# Tuning a minibinder against Marinococcus kinase-associated protein B

A single phenylalanine stood out in the binding site on kinase-associated protein B from Marinococcus, an oily ring on a surface rich in lysine, arginine and glutamine. A 64-residue minibinder lay across this site, and a series of its mutants was ranked. All structures and binding effects here were computed, and it would take experiments to confirm them.

Target sequence: MEQYRFPYKSGVYVGIPVKENPEQWLMEVQIVLEHPRQGDLHQPKKTNVPIFHERRALAEKEKIWVQKKAVKPLETVPDMTYKESLRQAFDAYEQELESKEDEFSQKSLKTLHAVKADYERQKLL

Starting binder: QKREMTEEERAKFYDLYLEFKEAYRSGKLTPELSDEFDTDFDIFIRDFADAYDLYQAYMAEESQ

The predicted pose of the binder on its target:
């Protein structure tokens, strides 16, 4: 079965199509390539908001409808488990946020650490 | 490994932002159209290293 790269709410994943309708694939997640960003995607740079959104990566084998135009064949398929991929994607995003001094990045990092605790409770990290 | 957008790609990204802004301000942003915009933005973010930061800069200008 061919594997595909697709985005979802600022995260990037590898998965396989398991169902379709005319415009969308139902994609089953296999690994995480990029961890989703924290905070409201439509109110960026704001830290003093009622809700600063926590966003977890899609779970292993989670199924999500994605528009066909956003689904792309892979050139190279990483040889890693979901857990390994989540660790790598999480660490890369955490390091990016740690390298920045602005208030939004620091609040994103604090929010990401709450997400990290959730991953640890689930034994995903 | 993602590269940065070319000048032409940035212009297309800005045009996408302007279309979104107009739909939002005019009250014509249906759930379906919103999903289309979100998908198009996600594609740029997937493909280009500078897209997320540029998107945030554009959206921050609207919050004045």
């Amino acid at each position: 079965m061919e594997q595909y790269r697709f985005p979802y709410k600022s995260g990037v994943y590898v998965g396989i199509p398991v169902k379709e309708n005319p415009e969308q694939w139902l994609m089953e997640v296999q690994i995480v390539l990029e961890h989703p960003r924290q905070g409201d995607l439509h109110q960026p740079k704001k830290t003093n908001v009622p809700i600063f959104h926590e966003r977890r990566a899609l779970a292993e084998k989670e199924k999500i409808w994605v528009q066909k135009k956003a689904v792309k064949p892979l050139e190279t398929v990483p040889d890693m488990t979901y857990k390994e991929s989540l660790r790598q994607a999480f660490d890369a995003y955490e390091q990016e946020l740690e390298s920045k001094e602005d208030e939004f990045s620091q609040k994103s990092l604090k929010t990401l650490h709450a997400v990290k605790a959730d991953y640890e409770r689930q034994k995903l990290l | 490994q993602k590269r940065e957008m070319t000048e032409e790609e940035r212009a297309k990204f800005y045009d996408l932002y302007l279309e979104f802004k107009e739909a939002y301000r005019s009250g014509k942003l249906t759930p379906e159209l919103s999903d289309e915009f979100d998908t198009d933005f996600d594609i740029f973010i997937r493909d280009f290293a500078d897209a997320y930061d540029l998107y945030q800069a554009y959206m921050a200008e609207e919050s004045q």

In the starting model, the binder's second helix ran past target Pro7, Gln67, Lys69 and Lys72, while its third helix met target Arg37, Leu41 and that phenylalanine, Phe104. Each mutant was made from, and compared with, the best design so far, called the template.

Mutant 1. Against the template, asparagine in place of Lys2 likely lost on binding. Lys2, in a loop at the start of the binder, had formed a salt bridge with target Glu34. The mutant could not be placed reliably on the target, but a short, neutral asparagine presumably could not replace that charge pair.

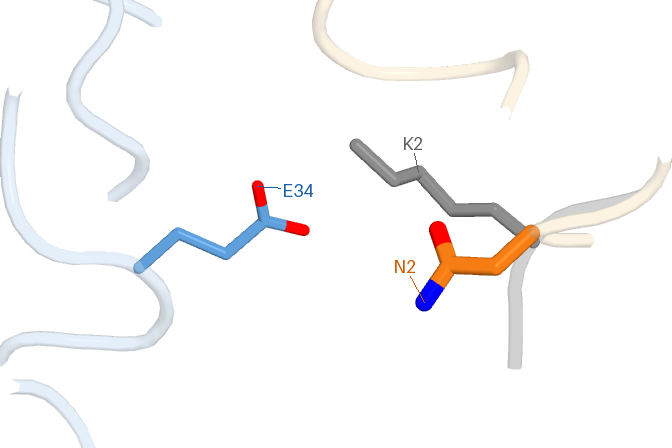
Asparagine (new side chain, orange) in place of Lys2 (old side chain, gray), overlaid on the template's pose beside Glu34 (target, blue). These views use one predicted model apiece and draw its polar contacts as dashes; a bond that most other predictions lack is treated as absent in the text.

Mutant 2. The variant with aspartate in place of Glu36 was likely to bind the target less avidly than the template. On the binder's second helix, Glu36 had made a hydrogen bond to target Gln67 and a salt bridge to target Lys69, despite lying near the target's like-charged Glu23. No dependable model of the complex emerged. Aspartate keeps the charge but is one carbon shorter, which suggested that reach mattered.

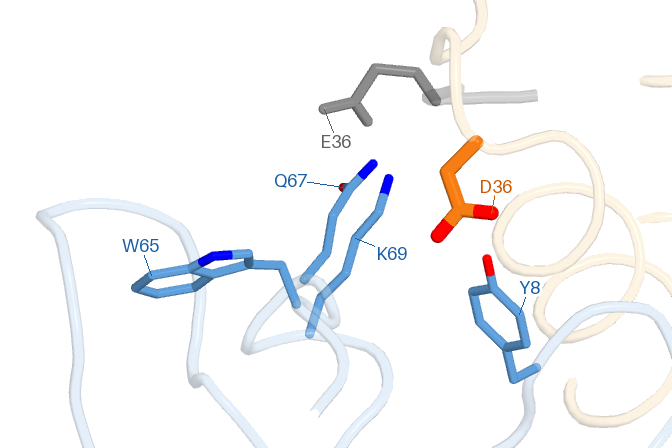
Aspartate in place of Glu36, overlaid on the template's pose with target Tyr8, Trp65, Gln67 and Lys69.

Mutant 3. The binder was given tryptophan in place of Tyr52, and what followed was a predicted enhancement of binding. The tyrosine, on the third helix, had rested against target Arg37 alone. Tryptophan kept that contact and also reached target Leu41 and Phe104, so its broader double ring probably buried more of this nonpolar patch. This mutant became the template.

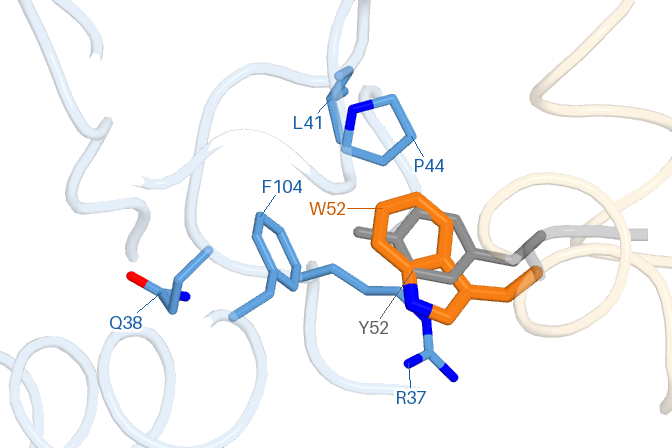
Tryptophan in place of Tyr52, with target Arg37, Leu41 and Phe104.

Mutant 4. What histidine in place of Asp42, glycine in place of Asp53 and methionine in place of Tyr55 produced was much weaker predicted binding. On the second helix, Asp42 had nestled against target Pro7, Tyr8 and Lys9 and hydrogen-bonded to the backbone of target Lys9 and Ser10. On the third, Asp53 had paired with target Lys100, while Tyr55 only grazed target Leu41 and His42. Losing two acids from a basic site was a plausible cause, but the bound arrangement was uncertain and no single mutation could be blamed.

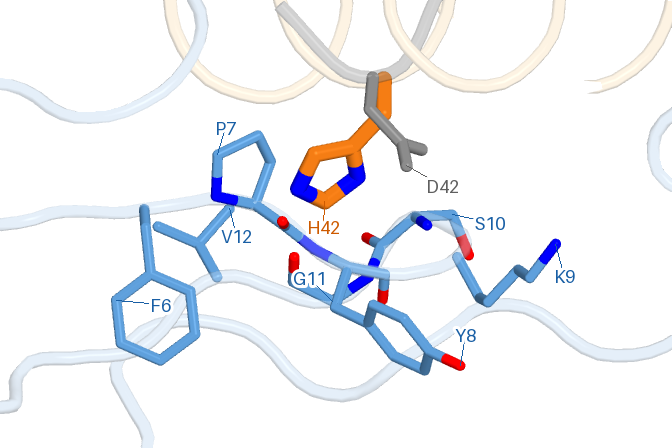
Histidine in place of Asp42, overlaid on the template's pose with target Pro7, Tyr8, Lys9 and Ser10.

Mutant 5. With aspartate in place of Glu36, now on the template carrying Trp52, the modelled interaction was greatly weakened. Here the glutamate's contact had been the salt bridge to target Lys69. Again the mutant found no convincing position, consistent with the shorter acid falling short of its partner.

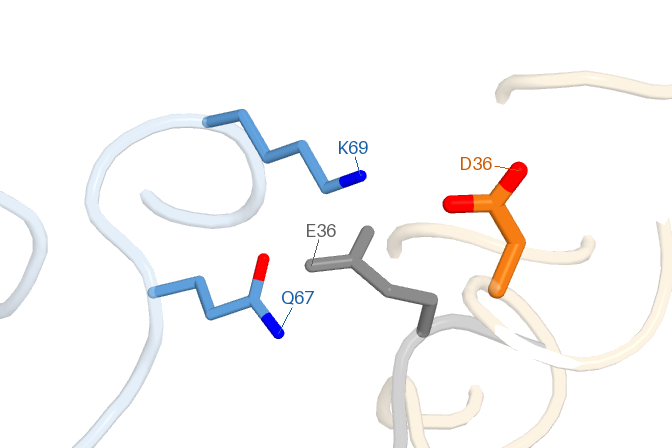
Aspartate in place of Glu36, overlaid on the template's pose with target Gln67 and Lys69.

Mutant 6. Against the template, lysine in place of Arg46 likely lost on binding. This second-helix arginine had lain against target Arg5, Pro7, Val12 and Lys72 and hydrogen-bonded to the backbone of target Ala70, at the price of sitting among positive charges. Lysine gained contact with target Phe6 and a backbone hydrogen bond to Arg5, but let go of Ala70 and Lys72, and binder Trp52 slipped off target Phe104. It seemed to retain the repulsion from Arg5 with less to compensate.

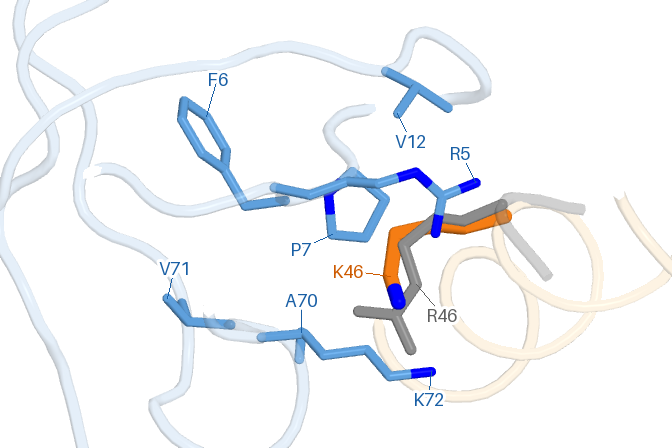
Lysine in place of Arg46, with target Arg5, Phe6, Pro7, Val12, Ala70 and Lys72.

Mutant 7. The variant with leucine in place of Tyr24 was likely to bind about as well as the template. The tyrosine, on the first helix, had only brushed target Gln43, and leucine made no lasting contact. Binder Phe20 also came away from target His42, apparently at little cost. The template kept its tyrosine.

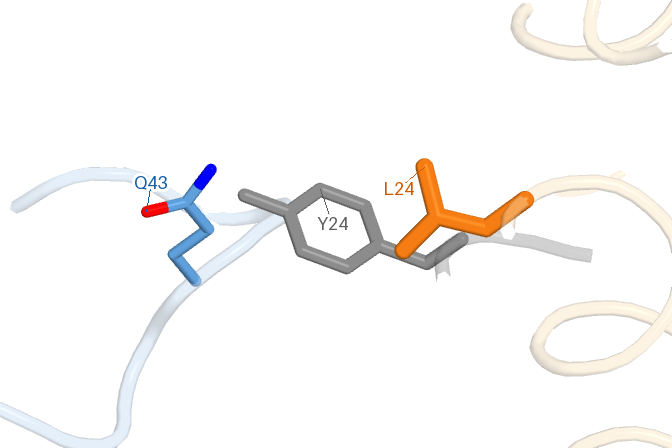
Leucine in place of Tyr24, with target Gln43.

Mutant 8. The binder received isoleucine in place of Met59, with no net effect on computed binding. From the third helix, methionine had skimmed the target stretch from His42 to Lys45, whereas isoleucine lightly met target Leu41. One marginal contact seemed as good as another, and the template stayed unchanged.

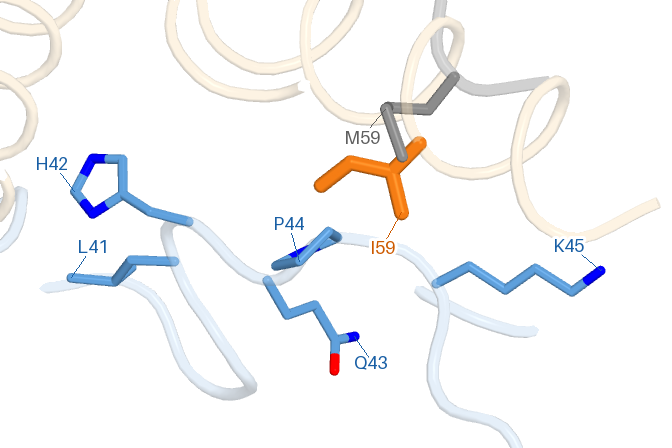
Isoleucine in place of Met59, with target Leu41 through Lys45.

Mutant 9. What glycine in place of Asp42, glutamate in place of Arg46 and proline in place of Asp53 produced was weaker predicted binding. Gone were the side chains that had bonded to the target backbone at Lys9, Ser10 and Ala70 and paired with target Lys100. Glycine and proline also tend to destabilize helices. Glutamate might have suited its basic surroundings, but its effect could not be separated from the others, and no trustworthy complex was obtained.

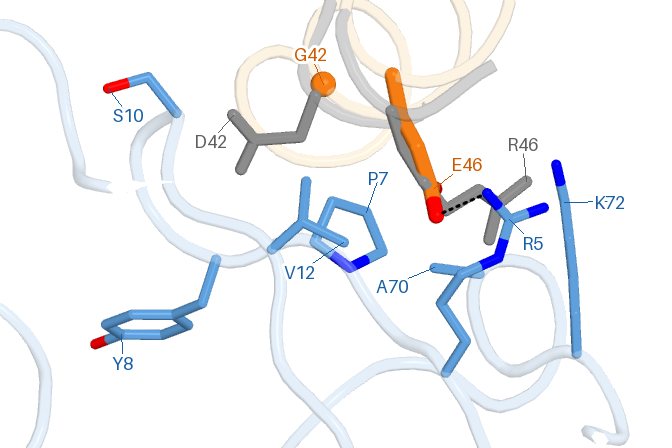
Glutamate in place of Arg46 and glycine in place of Asp42, with target Arg5, Pro7, Ser10 and Lys72.

Mutant 10. With aspartate in place of Gln56, the modelled interaction was weakened. The third-helix glutamine had leaned on target Phe104. Aspartate instead formed a salt bridge with target Lys45, and binder Trp52 lost touch with Phe104 as well. The new charge pair apparently did not repay the lost packing around the ring.

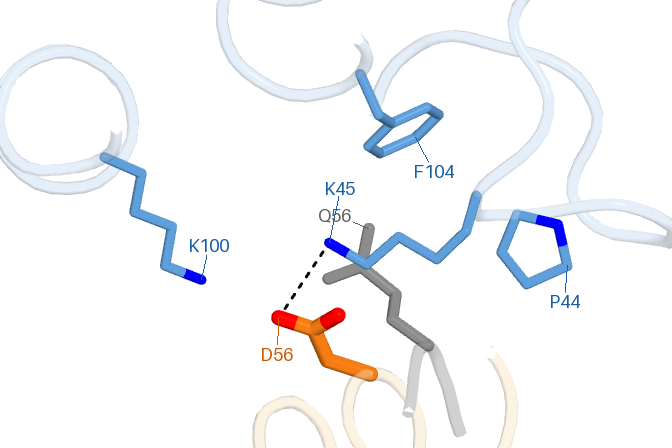
Aspartate in place of Gln56, with target Pro44, Lys45, Lys100 and Phe104.

Mutant 11. Against the template, valine in place of Met59 likely tied on binding. Of methionine's glancing contacts, valine kept only target Pro44, while binder Ile45 settled against target Ser10. The position seemed tolerant of different nonpolar shapes, and methionine stayed.

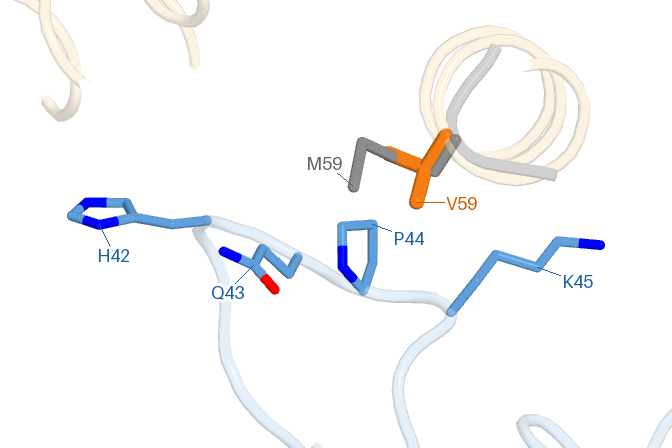
Valine in place of Met59, with target His42 through Lys45.

Mutant 12. The variant with alanine in place of Arg46 was likely to bind far more avidly than the template. Alanine gave up the contacts with target Val12, Ala70 and Lys72, but still touched target Pro7 and made a backbone hydrogen bond to target Arg5. Binder Asp35 also gained a backbone hydrogen bond to target Gln67. Unlike lysine, alanine removed the positive charge and most of the bulk from this basic patch, a relief that probably outweighed the lost contacts. This mutant became the template.

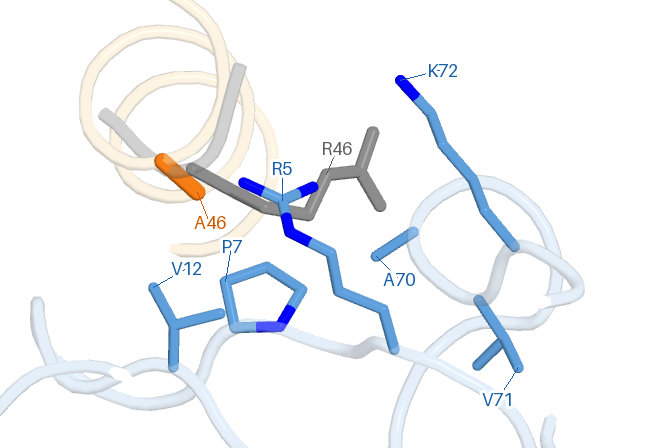
Alanine in place of Arg46, with target Arg5, Pro7, Val12, Ala70 and Lys72.

Mutant 13. The binder took tyrosine in place of Ile43, and what followed was a severe impairment of predicted binding. The isoleucine, on the second helix, had fitted against target Lys69 and Ala70. The mutant's placement was unresolved, but a long aromatic side chain may have been too large for that space.

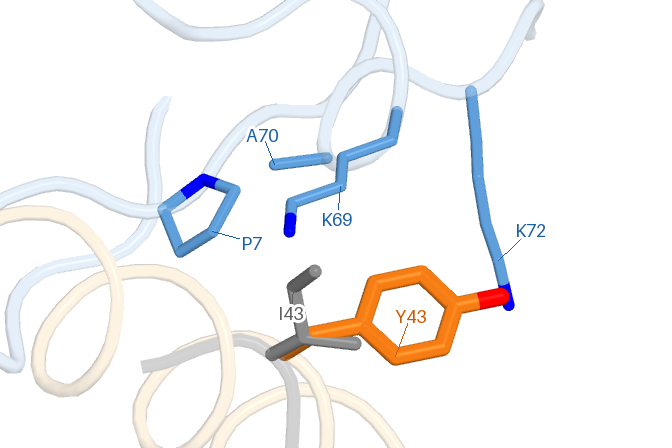
Tyrosine in place of Ile43, overlaid on the template's pose with target Pro7, Lys69, Ala70 and Lys72.

Mutant 14. What isoleucine in place of Thr39 produced was weaker computed binding. This second-helix threonine had hydrogen-bonded to target Gln67 and sat against both it and target Lys69. Isoleucine, similarly branched but lacking a hydroxyl, kept only the packing with Gln67, and binder Asp35 lost its backbone bond to that residue. The missing hydrogen bonds were the probable cost.

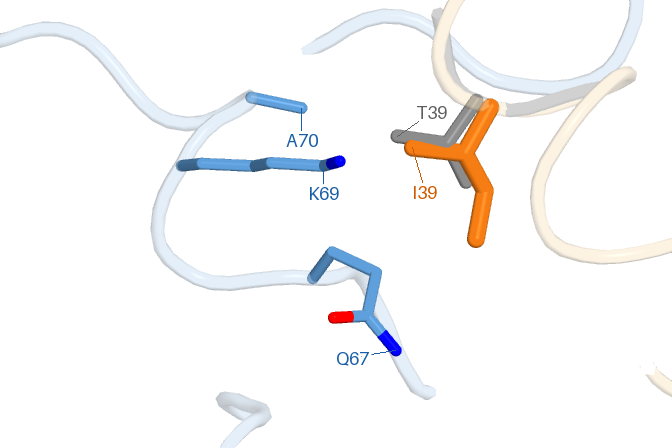
Isoleucine in place of Thr39, with target Gln67, Lys69 and Ala70.

Mutant 15. With tyrosine in place of Thr39, the predicted interaction was greatly weakened. Tyrosine lay against target Val66 and Gln67, but the contact with target Lys69 and the same hydrogen bonds disappeared. Its hydroxyl sits at the far end of a ring and presumably could not stand in for threonine's, while its bulk may explain the steeper decline than with isoleucine.

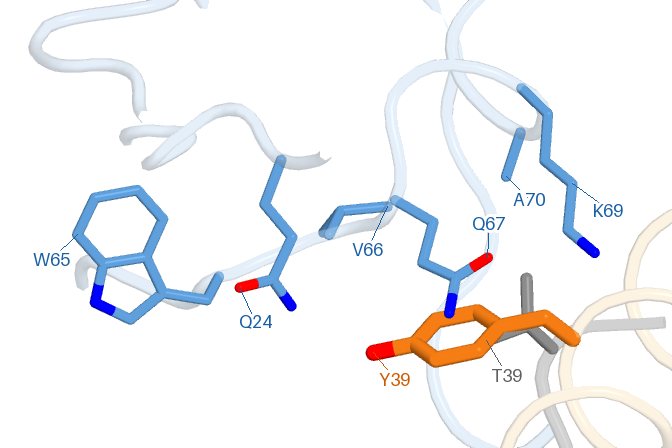
Tyrosine in place of Thr39, with target Val66, Gln67 and Lys69.

Mutant 16. Against the template, leucine in place of Phe20, lysine in place of Tyr55 and leucine in place of Glu62 together likely won on binding. On the first helix, Phe20 had rested on target Pro44, whereas Leu20 only grazed target Gln43. On the third, Leu62 packed against Pro44, which the glutamate had scarcely reached. Lys55 traded the tyrosine's packing and hydrogen bonds at target Leu41 and His42 for a salt bridge with target Asp40. Elsewhere, binder Ser34 bonded to target Gln43, binder Trp52 exchanged target Leu41 for Ser10, and binder Lys2 drew near the target's like-charged Arg37. The new charge pair and the nonpolar cover on the proline may both have helped, but none of the mutations was tested alone. All three were kept.

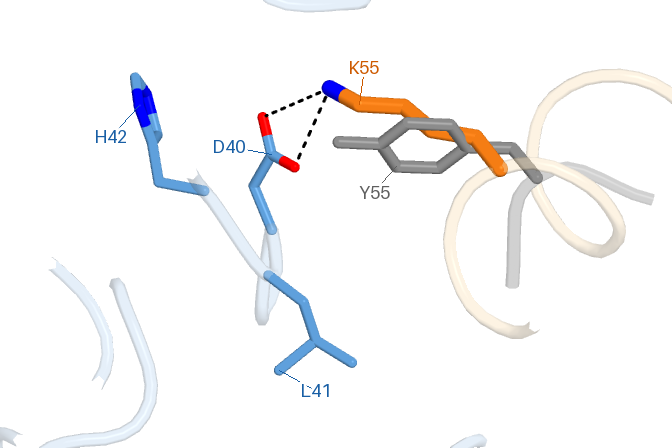
Lysine in place of Tyr55, with target Asp40, Leu41 and His42.

Mutant 16 was the best design overall, with predicted binding far better than that of the start. It carried Leu20, Ala46, Trp52, Lys55 and Leu62.

Final binder: QKREMTEEERAKFYDLYLELKEAYRSGKLTPELSDEFDTDFDIFIADFADAWDLKQAYMAELSQ

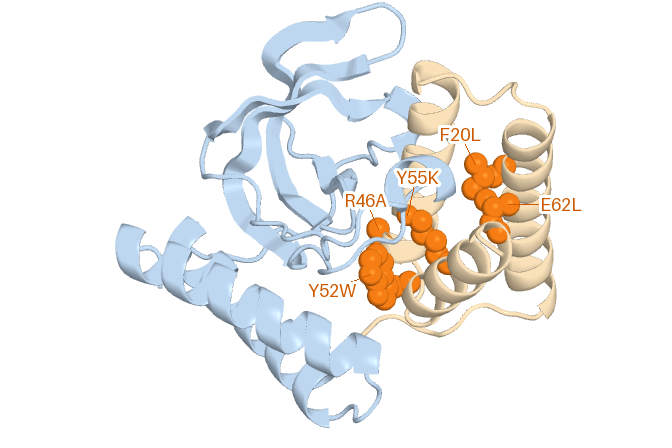
The final complex, with the target in pale blue, the binder in pale orange and the side chains that differ from the start as orange spheres.

On the binder's second helix, the predictions favored compact side chains and acids: threonine at 39 to hydrogen-bond with target Gln67, isoleucine at 43 against target Lys69 and Ala70, and a small, uncharged alanine at 46 beside target Arg5. Glutamate was preferred to aspartate at 36, although its salt bridge was absent from the final model, leaving the reason uncertain. Binder Asp40, Asp47 and Asp53 paired with basic target residues and Asp42 held the target backbone, though none was varied alone.

On the third helix, the predictions favored a large aromatic at 52 and glutamine at 56, both against target Phe104. Lys55 and Leu62 were supported only as a set with Leu20. Near the start of the chain, lysine was preferred at 2, opposite target Glu34, while binder positions 24 and 59 tolerated the nonpolar replacements tried. The models argued against positive charge at 46, larger side chains at 39 and 43, a shorter acid at 36, and giving up the packing on target Phe104 for a salt bridge.